Stepwise changes to a nanobody against a sigma-70 region 4 protein

The target was an RNA polymerase sigma-70 region 4 domain-containing protein from Erysipelotrichales, or possibly one domain of it: MATLAERKEYLENELRSYRYIVDQCYRWEQVIVNAEIAIYGVSSPHAKDVIYENAGDPYECKYNSLYEDIKKAKVQLLIWQPRRQWIEERLGTLNQEEYQAIKYYYVLKQSQDWIADVLQIGRRTVQRRIDKAIEKMLNF

The starting binder was a 116-residue nanobody: QLQLVESGGGLVQAGGSMRLSCAASGSFKYFLVGWHRQAPGKQRELVAAIEGESTKYDDSVKGRFTISRDNTKNTVYLQMNSLKVEDTAVYYCARAPLGGEEYRYWGQGTQVTVSS

The site was mostly helical, comprising target Tyr18, Val22, Asp23 and Tyr26 and a series of residues from Gln81 to Leu108, with a loop at Leu94 and Asn95. The binder's CDR1 lay against that loop, while its CDR3 reached across both parts of the site. Numbering is sequential along each chain and follows no antibody scheme.

Every structure and binding outcome here was computed, and none was measured. Each step changed the baseline, meaning the best design up to that point.

Step 1 combined P97V and E102L in CDR3. Binder Pro97 had rested on target Val22, while Glu102 had no steady partner. The pair was expected to weaken binding greatly. No reliable pose emerged, and the effect could not be assigned to either change alone. Both were dropped.

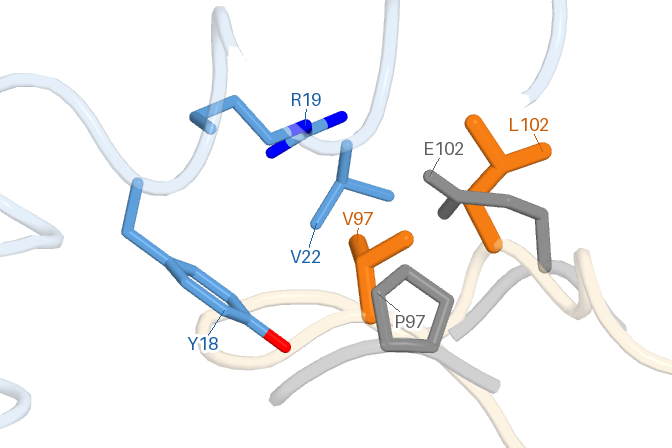
P97V and E102L with target Tyr18, Arg19 and Val22, showing old side chains in gray, new ones in orange and target residues in blue. The close-ups each come from a single predicted structure, whose polar contacts are dashed; some don't hold up in repeat predictions, and the text doesn't count them.

Step 2 made L32Y in CDR1, where the leucine had no consistent contact with the target. The change seemed to diminish predicted affinity sharply and was discarded. The binder could no longer be placed with confidence, which the contacts at this position did not explain.

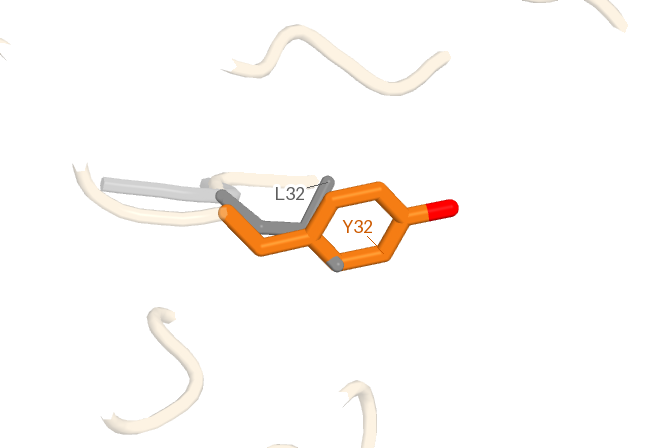
L32Y, with no target residue near enough to be drawn.

Step 3 tried G99V in CDR3, where the glycine had only grazed target Arg19 and Leu108. The computed call was weaker binding than the baseline, so glycine stayed. Valine settled against target Arg19, and binder Arg104 no longer sat near that like charge. Neither shift looked harmful, so the cost may have come from restricting the loop's backbone.

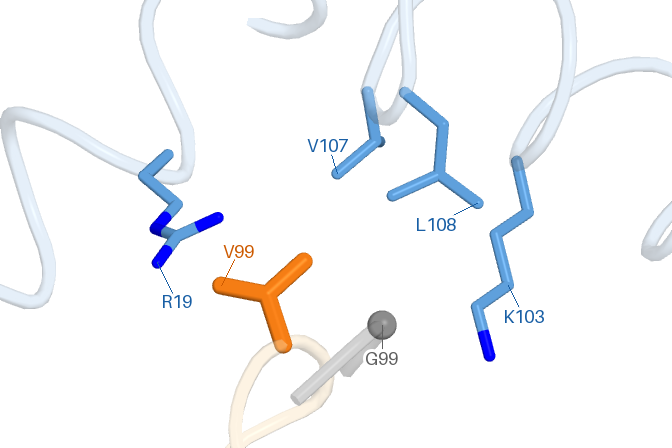
G99V with target Arg19, Lys103, Val107 and Leu108.

Step 4 paired Y30R in CDR1 with Y105L in CDR3. Binder Tyr30 had hydrogen-bonded to the backbone of target Leu94, Asn95 and Gln96 and lain against Leu94, Gln96 and Tyr99. Binder Tyr105 had just brushed target Val22, Glu29 and Arg84. Together the changes were expected to weaken binding severely, and neither was kept. No dependable pose remained. Losing the backbone bonds was a plausible cause, but the two changes were not separated.

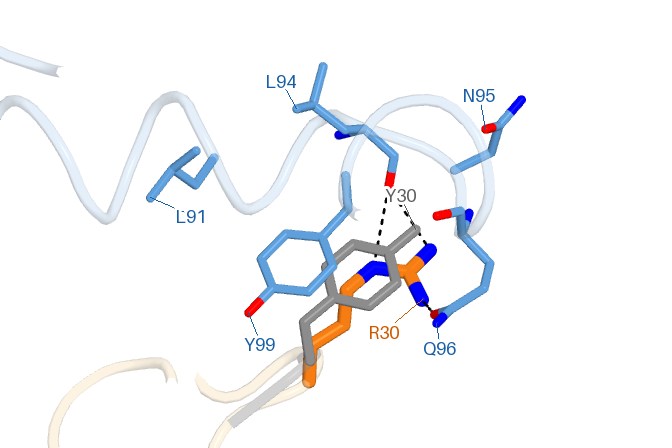
Y30R with target Leu91, Leu94, Asn95, Gln96 and Tyr99.

Step 5 reversed a CDR3 charge with E102R, at a glutamate lacking any stable target contact. This seemed to lower predicted affinity, and the baseline stood. The arginine lay against target Tyr26 and hydrogen-bonded to it, and binder Tyr105 met target Arg84. Meanwhile binder Lys29 lost its packing against target Gly92, and binder Arg104 left the vicinity of target Arg19. The gains around CDR3 may have come at the expense of the fit at CDR1.

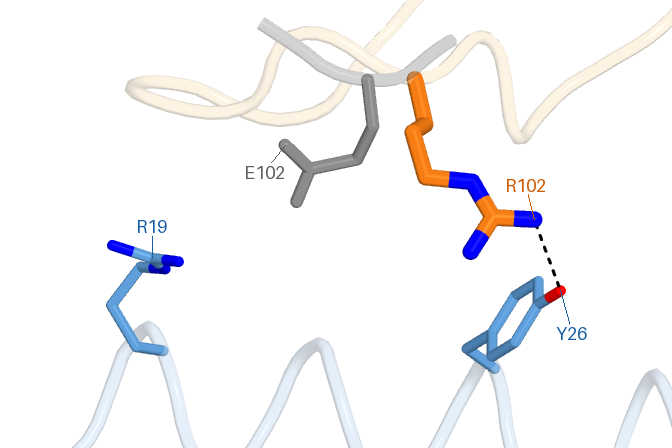
E102R with target Arg19 and Tyr26.

Step 6 introduced P97E at the CDR3 proline that touched target Val22. Binding was predicted to be weaker than the baseline, and the change was set aside. The glutamate still touched Val22 and formed a salt bridge with target Arg84, but sat near the negative charge of target Glu88. Other contacts appeared, including a bridge from binder Glu51 to target Lys103. However, binder Arg95 lost its bridge to target Glu88, and binder Lys29 and Leu98 lost their hydrogen bonds to target Leu94 and Tyr18, respectively. Those losses probably outweighed the gains.

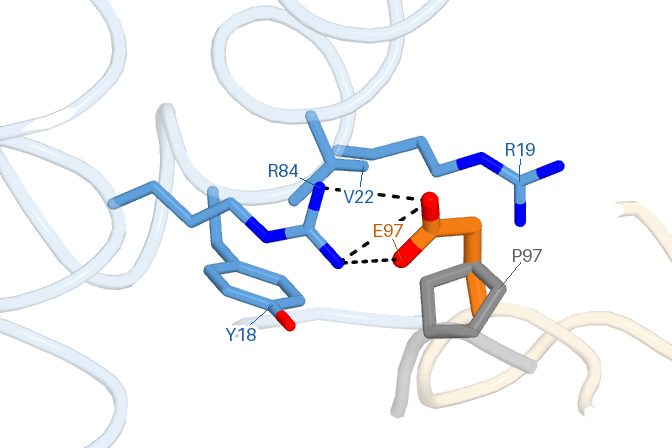
P97E with target Tyr18, Arg19, Val22 and Arg84.

Step 7 made P97L, putting a larger hydrophobic side chain where the proline met target Val22. It was expected to weaken binding substantially and was not retained. No trustworthy pose was found. Leucine is chemically a good partner for valine, so the proline's compact shape or its restraint on the backbone likely mattered more than hydrophobicity.

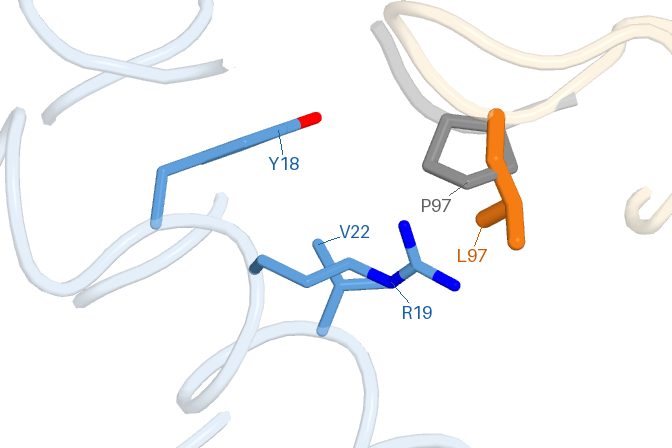
P97L with target Tyr18, Arg19 and Val22.

Step 8 tested K29Y in CDR1. The lysine had leaned on target Gly92 and hydrogen-bonded to the backbone of Gly92 and Leu94. The change seemed to cut modelled affinity steeply, so lysine remained. The binder's placement became uncertain. A flexible chain ending in an amine can reach exposed carbonyls at a helix end, which a rigid ring probably could not do here.

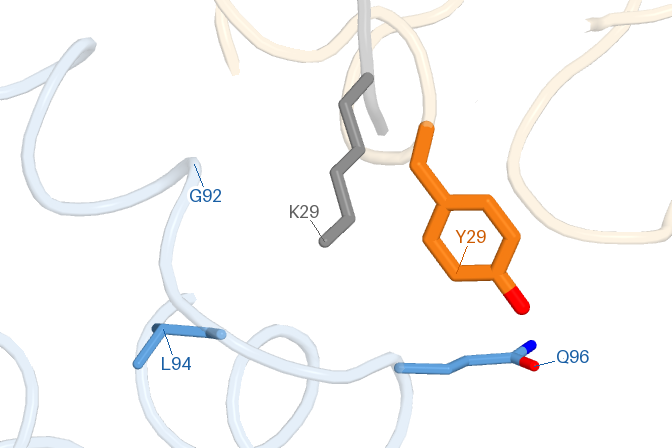
K29Y with target Gly92, Leu94 and Gln96.

Step 9 made R95V in CDR3. The arginine had formed a salt bridge with target Glu88 while lying near the positive target Arg84. The computed call was much weaker binding than the baseline, which stayed in place. The variant had no convincing pose, suggesting that the bridge was worth more than any relief from repulsion.

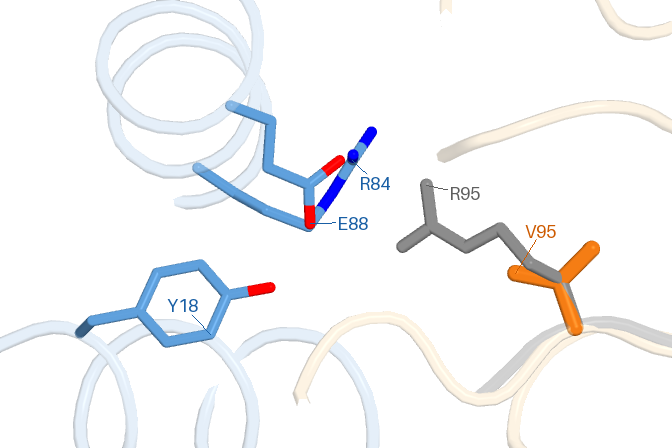
R95V, laid onto the earlier design's pose, with target Tyr18, Arg84 and Glu88.

Step 10 tried Y30N in CDR1, replacing the tyrosine that bonded to the target backbone from Leu94 to Gln96 and touched Tyr99. The change was expected to improve binding and entered the baseline. Asparagine hydrogen-bonded to the backbone of target Leu91 and Leu94, stayed against target Tyr99 and bonded to it through its own backbone. Binder Leu98 gained contact with target Lys103 and Val107, although binder Lys29 lost its bond to target Gly92. The short amide probably matched the exposed backbone better than the long phenol had.

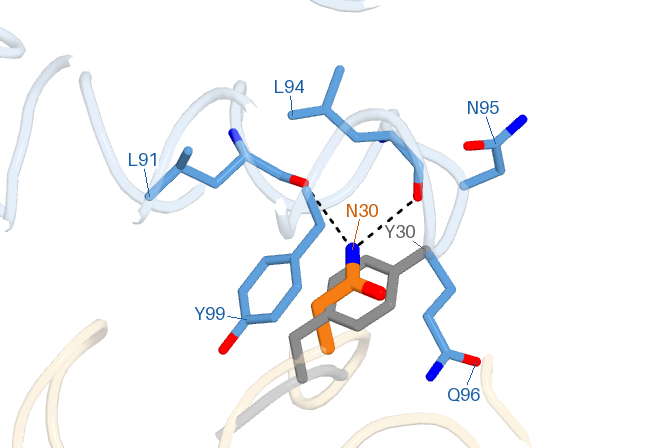
Y30N with target Leu91, Leu94, Asn95, Gln96 and Tyr99.

Step 11 made P97Q in CDR3, where the proline now lay against both target Tyr18 and Val22. This seemed to diminish predicted affinity greatly and was dropped. Glutamine kept only the contact with Val22. As with the earlier replacements here, the likely loss was a ring that both fitted the surface and shaped the loop.

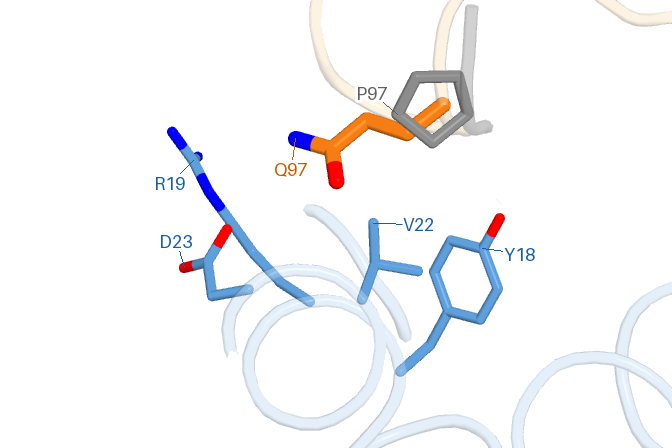
P97Q with target Tyr18, Arg19, Val22 and Asp23.

Step 12 combined L32Y in CDR1 with L98A in CDR3. Binder Leu32 had no steady partner. Binder Leu98 had bonded through its backbone to target Tyr18 and touched target Tyr18, Leu91, Tyr99, Lys103 and Val107. The computed call was improved binding relative to the baseline, and both changes were carried forward. Alanine retained the backbone bond and the contacts with Tyr18 and Tyr99, binder Tyr32 found no steady partner, and binder Arg104 came off target Val22. The thinner contacts did not explain the gain. L32Y had fared badly alone, so its effect apparently depended on the surrounding sequence.

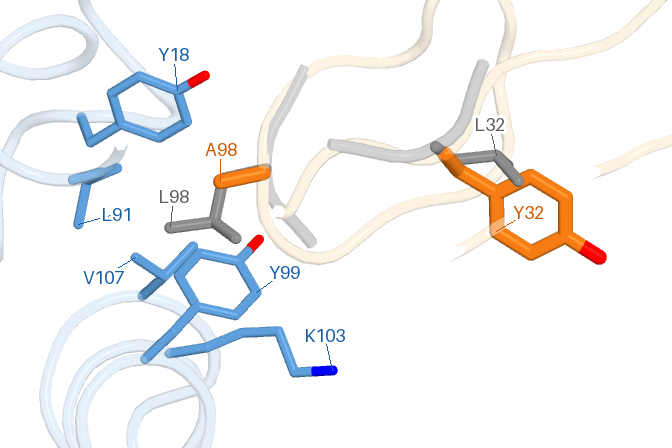
L98A and L32Y with target Tyr18, Leu91, Tyr99, Lys103 and Val107.

Step 13 introduced A96K in CDR3, at an alanine with no lasting target contact. It was expected to strengthen binding and joined the baseline. The lysine made no lasting contact either, so the interface offered no direct explanation. An effect on loop shape or overall charge was possible.

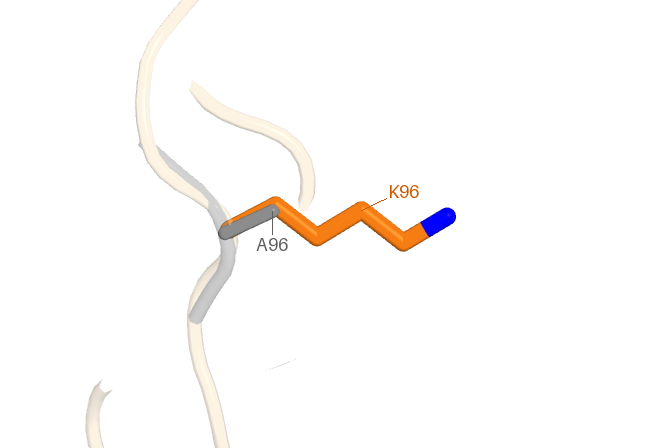
A96K, with no target residue close enough to be shown.

Step 14 made the reversal N30Y in CDR1. The asparagine had bonded to the backbone of target Leu91 and Leu94 and rested on Tyr99. The change seemed to reduce predicted affinity sharply, and asparagine was kept. Tyrosine held on to Leu94 and Tyr99 but lacked the bond to Leu91. Binder Phe28 replaced Phe31 against target Glu88 and Leu91, binder Lys29 regained its bond to target Gly92, and binder Pro97 lost target Tyr18. The larger ring appeared to push CDR1 into a less favorable seating.

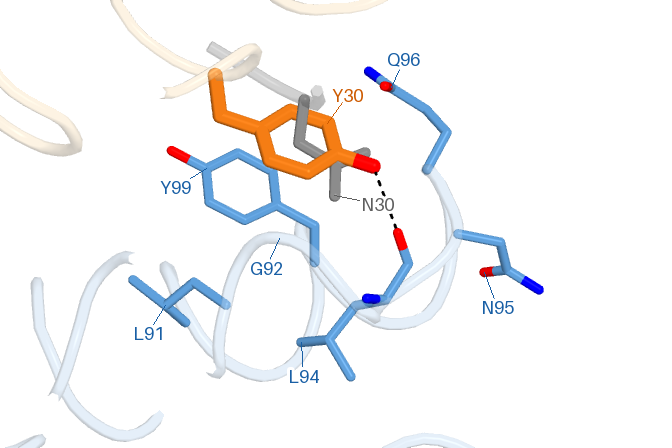
N30Y with target Leu91, Gly92, Leu94, Asn95, Gln96 and Tyr99.

Step 15 tested R95S in CDR3, where the arginine still paired with target Glu88 near target Arg84. Binding was predicted to be far weaker than the baseline, so arginine stayed. No reliable pose was obtained. A small polar residue had served no better than valine, pointing to a need for arginine's reach and positive charge.

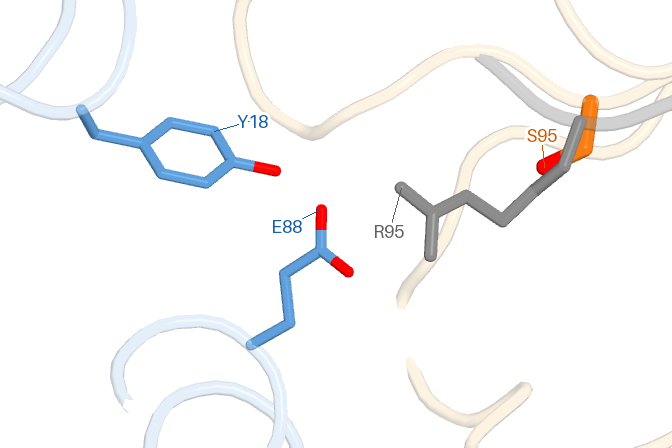
R95S with target Tyr18 and Glu88.

Step 16 made the reversal A98L in CDR3. The alanine had touched target Tyr18 and Tyr99, with a backbone hydrogen bond to Tyr18. The change was expected to weaken binding greatly and was not adopted. Leucine kept those contacts and again reached target Leu91, Lys103 and Val107. Binder Asn30, however, lost its bond to the backbone of target Leu91 while regaining one to target Tyr99. This single change showed that alanine was favored in this background, perhaps because leucine's bulk disturbed the fit of Asn30.

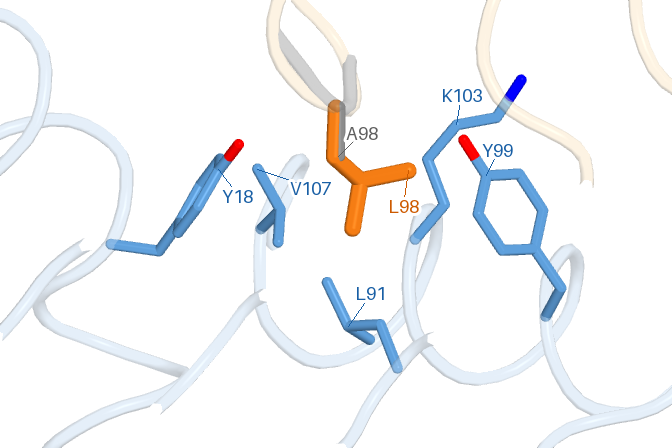
A98L with target Tyr18, Leu91, Tyr99, Lys103 and Val107.

The best design was the one from step 13, carrying Y30N, L32Y, A96K and L98A. It had a confidently modelled interface and was predicted to bind far better than the start. Its sequence was: QLQLVESGGGLVQAGGSMRLSCAASGSFKNFYVGWHRQAPGKQRELVAAIEGESTKYDDSVKGRFTISRDNTKNTVYLQMNSLKVEDTAVYYCARKPAGGEEYRYWGQGTQVTVSS

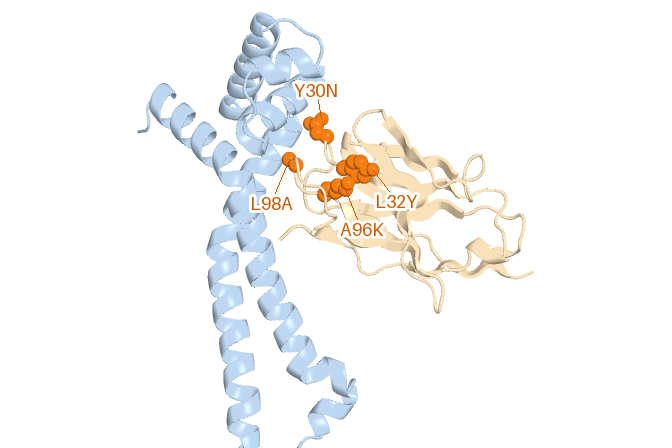
The whole final complex, with the target in pale blue, the binder in pale orange and side chains that differ from the start as orange spheres.

Against this target, the predictions favored a CDR1 that offered hydrogen bonds to the exposed backbone around target Leu91 and Leu94. Binder position 29 did best with a flexible lysine and position 30 with a short amide, while binder Phe31 covered target Glu88 and Leu91. In CDR3 they favored the long, positive Arg95 opposite target Glu88, the rigid Pro97 against target Tyr18 and Val22, and the small Ala98 beside target Tyr18 and Tyr99. Binder Gln1 met target Gln81, and binder Arg104 met target Asp23 and Tyr26, though neither these positions nor Phe31 were varied. Binder Lys96 helped without a steady contact, and the separate contribution of Tyr32 remained unresolved.

The predictions disfavored replacing binder Arg95 or Pro97, and they argued against tyrosine at 29 or 30, leucine at 98, valine at 99 and arginine at 102. Extra contacts were a poor guide to predicted affinity, which tended to be better served by preserving the salt bridge to target Glu88 and the hydrogen bonds to the backbone of target Leu91 and Leu94.